The target is a bacterial indole-3-glycerol phosphate synthase.

Target sequence: MILPQILEAKAREVAEACAPRASLEEALRKPGLGVIGEIKRASPSRGAFAPHADPAAQLHLYEEGGAAAVSVVTDRTFFHGDPETLQALRPRTSLPLLRKDFLIHPLQVYESRLLGADAVLLLACALEQRALRELLDLARSLGMEALVEVHDEEELRRVLDTSARVLGVNNRDLRDFSVDLTTTRRLVEALDRLGGKDRVLVSESGVRSPEDAEKLARWGADGILVGEALMTDPDPTELLRRLRAAGGTP

Starting minibinder: MTEAEAIRAWRRLRERIASRYARRVWASFGEPDVDPEEAREYMERKFDELEERYGEETLARLVED

Computed backbone of the complex, before any changes:
Amino acid sequence: MILPQILEAKAREVAEACAPRASLEEALRKPGLGVIGEIKRASPSRGAFAPHADPAAQLHLYEEGGAAAVSVVTDRTFFHGDPETLQALRPRTSLPLLRKDFLIHPLQVYESRLLGADAVLLLACALEQRALRELLDLARSLGMEALVEVHDEEELRRVLDTSARVLGVNNRDLRDFSVDLTTTRRLVEALDRLGGKDRVLVSESGVRSPEDAEKLARWGADGILVGEALMTDPDPTELLRRLRAAGGTP
Amino acid sequence: MTEAEAIRAWRRLRERIASRYARRVWASFGEPDVDPEEAREYMERKFDELEERYGEETLARLVED
Repeated sequence: MILPQILEAKAREVAEACAPRASLEEALRKPGLGVIGEIKRASPSRGAFAPHADPAAQLHLYEEGGAAAVSVVTDRTFFHGDPETLQALRPRTSLPLLRKDFLIHPLQVYESRLLGADAVLLLACALEQRALRELLDLARSLGMEALVEVHDEEELRRVLDTSARVLGVNNRDLRDFSVDLTTTRRLVEALDRLGGKDRVLVSESGVRSPEDAEKLARWGADGILVGEALMTDPDPTELLRRLRAAGGTP
Repeated sequence: MTEAEAIRAWRRLRERIASRYARRVWASFGEPDVDPEEAREYMERKFDELEERYGEETLARLVED
């Protein structure tokens, strides 16, 4: 048996043997604004902004703050993460774990199951329609979910033509890289027009404050994904609590 | 499809992603200032990591399917 067949067989054994996994969709459908806390220690543009952060300690701070899920960056070279961090966090939490990496190949999906991820990131901006569908369907067949990220209405239309249940709206413009939270408002309105209101929507990028969270919840986001603001705040548990509370304000 | 043909198809796929989508991928990960050449180089290194981990022949075979 060659390596791909072994990896697939092991991933399917894990999928069959495990009790029902933590669901990202279910966590985000609970009343109030769901906060996905991201564990990320570095990036190419910012260097190592949290080089000594202990992922397990950060996880516990997010749990204390009431996170709906935790996103773990697993890219080694550019973000100084690794897949083994996610694997080590699996037994320490019952929260959904989202693998934040660029997945372009089935082997990465099998690997994600074996690491203990509950969901994977898929980027509509970088995956052609057939690849997007195939990776999504594969993840689901292994008992995982996907956060399927879009930047504009064209990508939203493509994703609505898939089995995707959890949509990510990234507020960063792909042309000038500016962040505009109103992107979420516009895409929630588009989602409603296109008949996709039954999907869960997560707003990504640019969320720094309870005021931002309040706006995004009011505009219709079911959740927010927050990274650097939580990783660099001296009291991430309290910030996370405030972000959640802001989403419940009428 | 022959092994050589599958490998060429894989190389075309990685080239297409690196030339068309690299800046988008890095922007999605919060990288605001990556110019096109840097973004391409970063994506090429990502593909190099995949090939080191799994092997080009193995990656090519699965993409074909």

Nothing is measured in a laboratory: the structures are computed, and each effect is judged from the predicted interface.

## Step 1: L50F+L62K

L50F+L62K comes out far behind the starting design in the prediction. In binder helix 2, F50 keeps target Q108 but trades I104 for H105. In helix 3, K62 gives up leucine's packing against target P4, H105 and L107. A charged side chain probably suits this largely nonpolar patch poorly, though either mutation could be responsible.

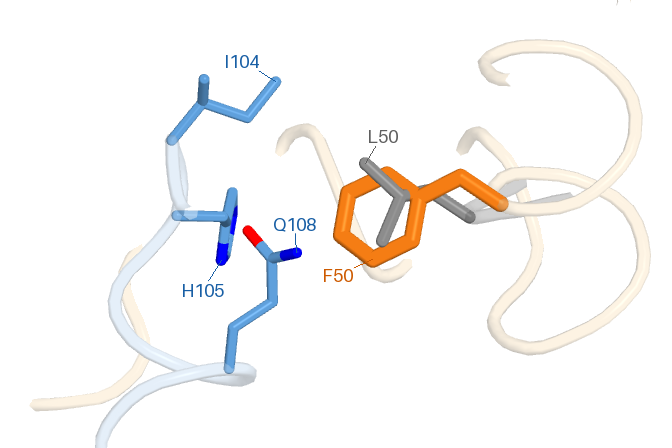
L50F, with the old side chain gray, the new one orange, and target I104, H105 and Q108 blue. Throughout, dashed lines are the polar contacts of just the one model drawn; the description keeps to bonds found in a majority of the models.

## Step 2: R8A+L62Y

With R8A+L62Y the modelled interface improves, and this design becomes the current lead. Binder position 8 makes no lasting contact in either form. Y62 lies against target H105, P106 and L107 and hydrogen-bonds to E8, while binder Y54 gains a hydrogen bond to target E111. Tyrosine plausibly helps by combining a broad ring with a hydroxyl, but its effect is not isolated.

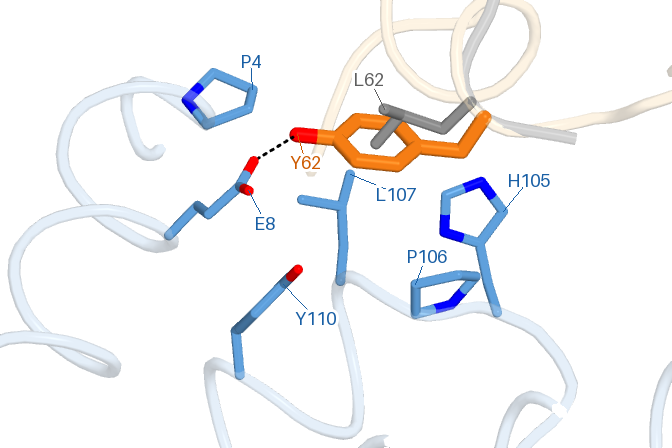
L62Y among target P4, E8, H105, P106 and L107.

## Step 3: Y21Q

Y21Q ranks far lower than the current lead. In binder helix 1, glutamine still meets target A126 but loses tyrosine's hydrogen bond to E128. Binder R24 also loses its bond to the backbone of target C125, suggesting that the ring helps seat this stretch of helix.

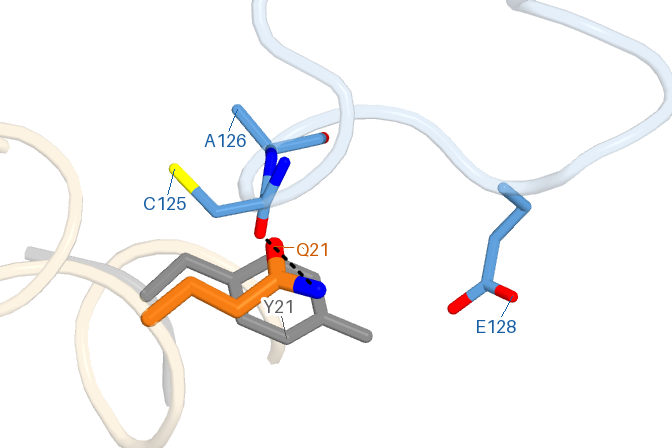
Y21Q beside target C125, A126 and E128.

## Step 4: R61Q

R61Q is predicted to be neutral and is not kept. The arginine only grazes target Q5, and glutamine finds no regular partner. The hydrogen bonds from binder Y54 and Y62 to target E111 and E8 also disappear, so they probably contribute little.

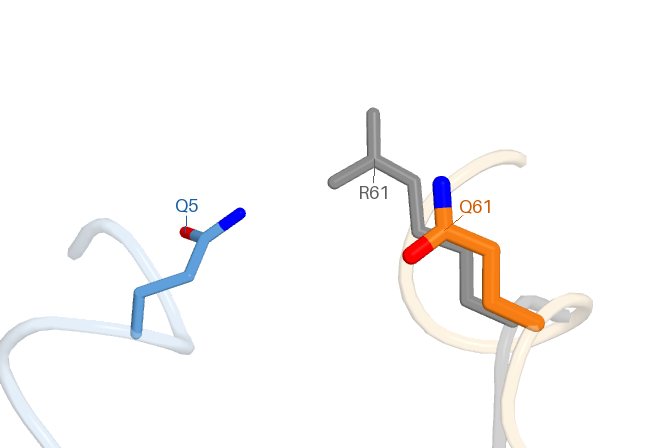
R61Q near target Q5.

## Step 5: G55A

With G55A the modelled interface deteriorates. The glycine, in the loop between binder helices 2 and 3, brushes target M1, whereas alanine holds no contact. Binder T58 shifts from target P4 to I6. Glycine permits backbone angles that alanine disfavors, so the cost may lie in a reshaped turn.

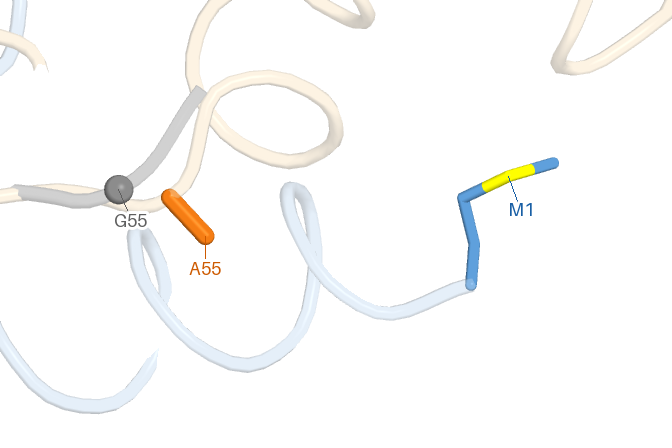
G55A near target M1.

## Step 6: E64V

E64V comes out ahead in the prediction and is carried forward. Near the binder's C terminus, a glutamate with no stable partner becomes a valine resting against target P106, A131, E134 and L135. Binder V63 also gains a backbone hydrogen bond to target H105. Valine appears to anchor the tail by covering nonpolar surface, and may also relieve repulsion from target E134.

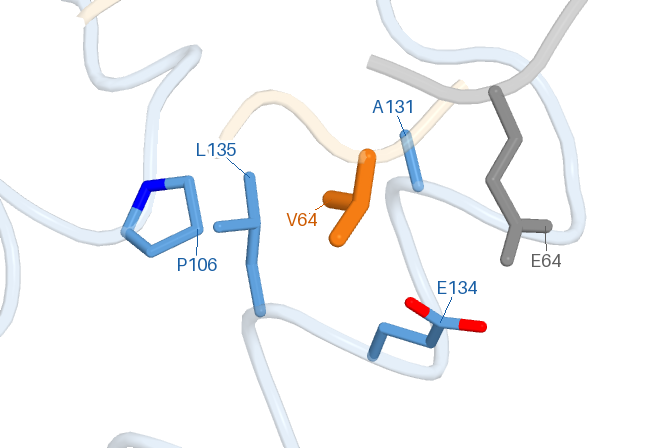
E64V, with the old binder laid onto the new pose, against target P106, A131, E134 and L135.

## Step 7: V25I

V25I ranks about level with the current lead, which stays. In binder helix 1, isoleucine keeps valine's contacts with target F102 and L123 and also reaches A126. This hydrophobic patch seems to have room for another methyl group without rewarding it.

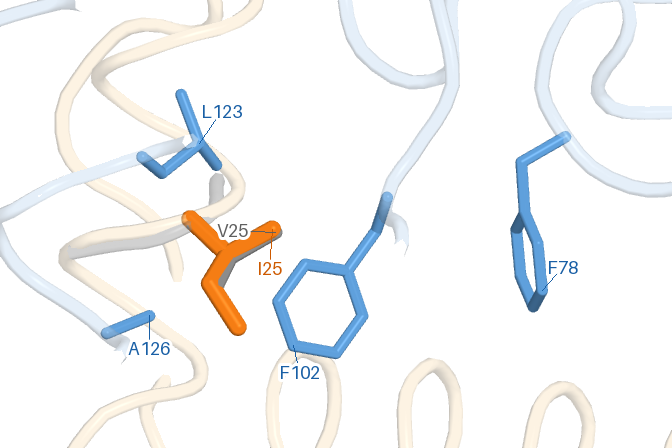
V25I among target F78, F102, L123 and A126.

## Step 8: E31D+L50Q

E31D+L50Q is predicted to be strongly deleterious. In the loop after binder helix 1, E31 hydrogen-bonds to target S43 and S45 and, through its backbone, to R172. Of these partners, the shorter aspartate keeps only S45. Binder Q50 retains target Q108 but leaves I104. Lost reach and lost hydrophobic contact are both plausible causes.

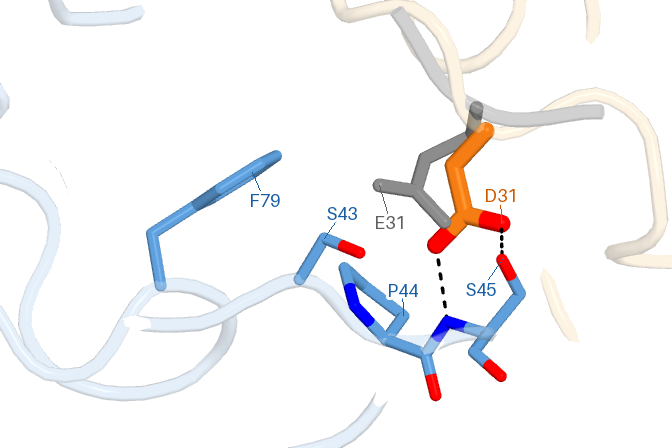
E31D beside target S43, P44, S45 and F79.

## Step 9: T58I

T58I leaves the ranking essentially unchanged and is not adopted. In binder helix 3, isoleucine preserves threonine's contact with target P4 and adds M1. Extra packing at the very end of the target chain seems to be worth little.

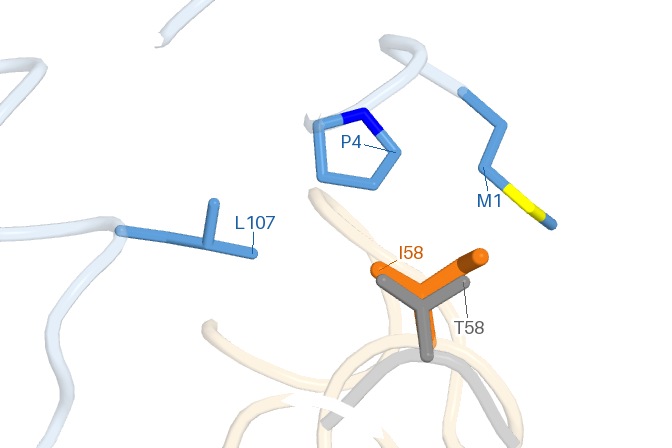
T58I near target M1, P4 and L107.

## Step 10: E31T+L50S

With E31T+L50S the modelled interface deteriorates sharply. Binder T31 touches target P44 and F79 but makes none of glutamate's hydrogen bonds, and binder S50 no longer reaches target I104 or Q108. Binder G30, P32 and D33 lose contacts too, as in step 8. Both new side chains may be too short, but their effects cannot be separated.

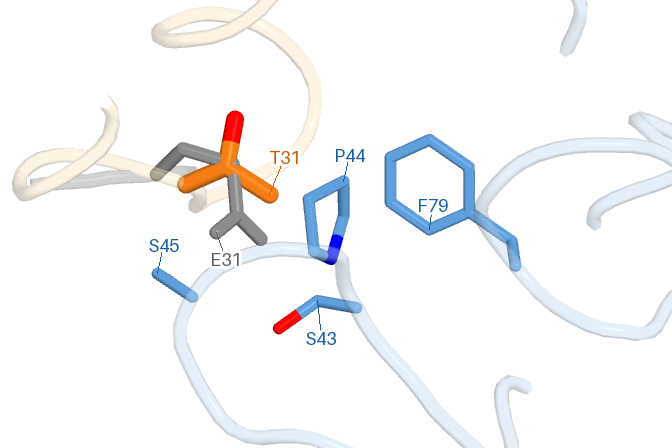
E31T beside target S43, P44, S45 and F79.

## Step 11: A27M+V63H

A27M+V63H comes out about even in the prediction, so the current lead stands. Binder M27 adds target L174 to alanine's contacts with R172 and F177. Binder H63 stops packing against target H105 but keeps the backbone hydrogen bond to it, which needs no particular side chain. Both positions look tolerant, unless opposing effects cancel.

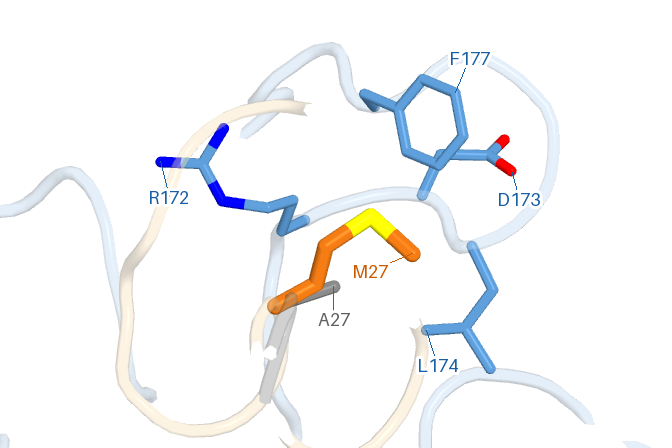
A27M against target R172, L174 and F177.

## Step 12: F29V+D65E

F29V+D65E ranks far lower. At the end of binder helix 1, F29 fills a pocket formed by target F79, K100, D101, F102, L121 and L123, of which valine reaches only F79 and F102. Binder I17, R24 and V25 also lose contacts. Binder residue 65 merely skims the target in either form, making valine the likelier, though unproven, cause.

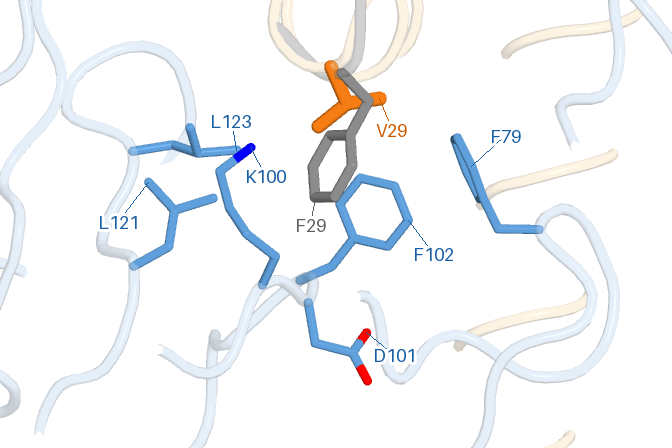
F29V among target F79, K100, D101, F102, L121 and L123.

## Step 13: F29L

F29L is predicted to be beneficial and joins the current lead. Leucine keeps target F79, K100 and D101 while releasing F102, L121 and L123. Nearby, binder W26 gains packing against target D75 and F79, and binder E31 against target F78. Leucine's own contacts do not explain the gain. Longer than valine and better suited to a helix, it may occupy the pocket while letting its neighbors settle better than phenylalanine does.

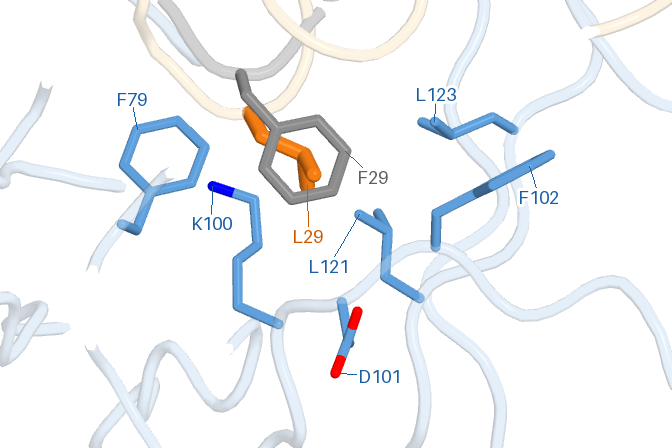
F29L among target F79, K100, D101, F102, L121 and L123.

## Step 14: S28I

S28I falls far behind in the prediction. In binder helix 1, serine sits against target L123, hydrogen-bonds to E149 and H151, and makes a backbone hydrogen bond to N170. The isoleucine variant cannot be placed reliably, so its contacts are unknown. A bulky group with no hydroxyl presumably fits this polar site badly.

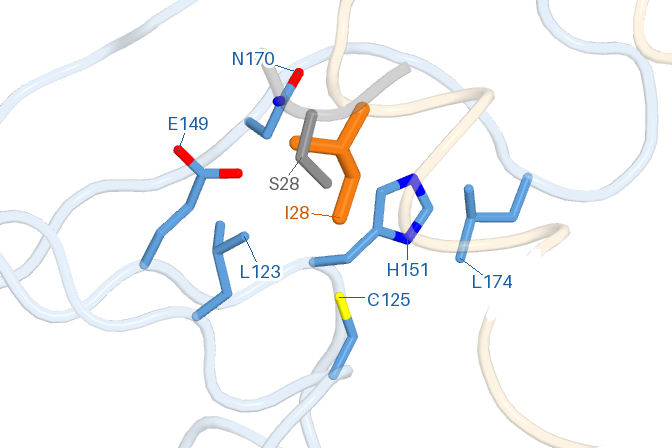
S28I with target L123, E149, H151 and N170.

## Step 15: W26F

The modelled interface deteriorates greatly with W26F. The binder's tryptophan spans target D75, F78 and F79, whereas phenylalanine meets only F78. Binder L29 and E31 also lose packing against target D101 and F78, respectively. The larger ring system probably both covers the target loop and supports neighboring contacts.

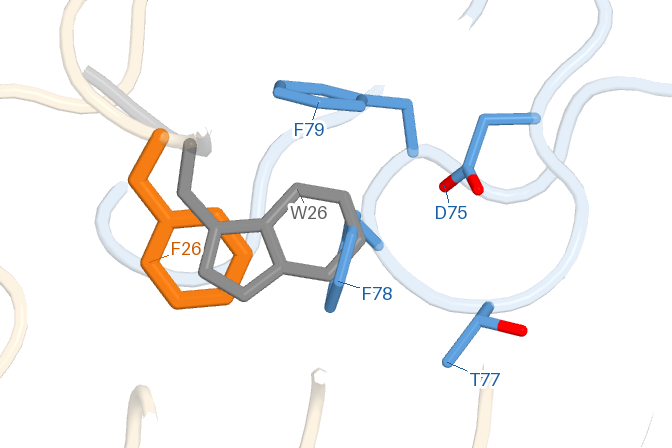
W26F against target D75, T77, F78 and F79.

## Step 16: E31W+V64W

E31W+V64W ranks far below the current lead. Binder W31 lies against target P44, F78 and F79 but forfeits the hydrogen bonds to S43 and S45. Binder W64 keeps valine's partners and adds target L135, yet binder V63 loses its backbone bond to target H105. Added bulk apparently fails to replace these polar contacts, though neither mutation is tested alone.

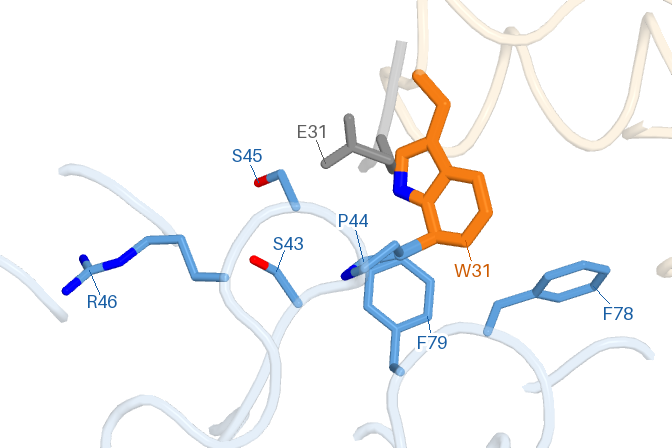
E31W beside target S43, P44, S45, F78 and F79.

## Step 17: S28L

S28L is predicted to be severely deleterious. As with isoleucine, no trustworthy arrangement of the complex emerges. Leucine cannot reproduce serine's hydrogen bonds to target E149 and H151, and since it suits helices well, size or lost polarity is a likelier explanation than helix strain.

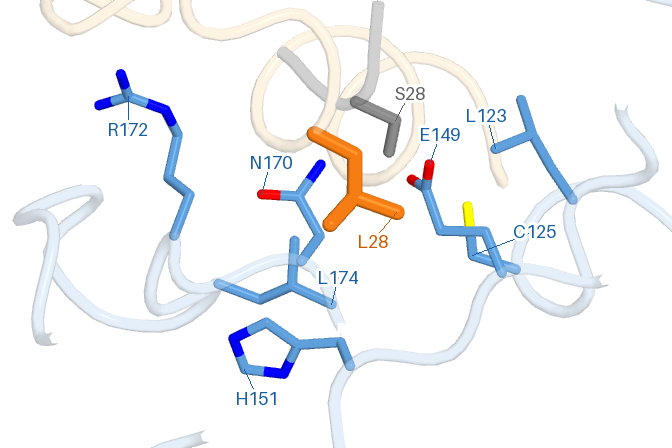
S28L with target L123, E149, H151 and N170.

## What this target favors

The best design is that of step 13, carrying R8A+F29L+L62Y+E64V. It ranks far higher than the start, and its interface is predicted with confidence.

Final sequence: MTEAEAIAAWRRLRERIASRYARRVWASLGEPDVDPEEAREYMERKFDELEERYGEETLARYVVD

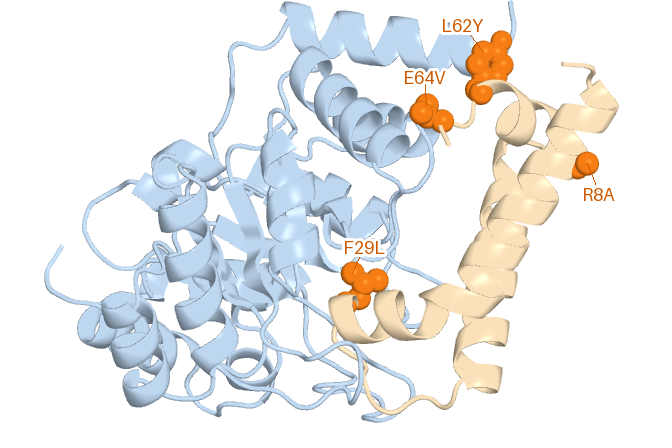
The final complex, with the target pale blue, the binder pale orange and the side chains that differ from the start as orange spheres.

The predictions depend most clearly on binder helix 1. They favor tyrosine at 21 beside target A126, tryptophan at 26 across target F78 and F79, a small hydroxyl-bearing serine at 28 for target E149 and H151, and leucine at 29 against target F79, K100 and D101. At the binder's tail, they favor nonpolar valine over glutamate at 64. On the evidence of paired mutations only, they also favor glutamate at 31 to reach target S43 and S45, leucine at 50 and tyrosine at 62.

In the binder, the predictions argue against bulky hydrophobic residues at 28, a smaller ring at 26, glutamine at 21 and alanine in place of the loop glycine at 55, and less certainly against valine at 29 and lysine at 62. Larger nonpolar side chains at 25, 27 and 58 add contacts with no evident predicted benefit.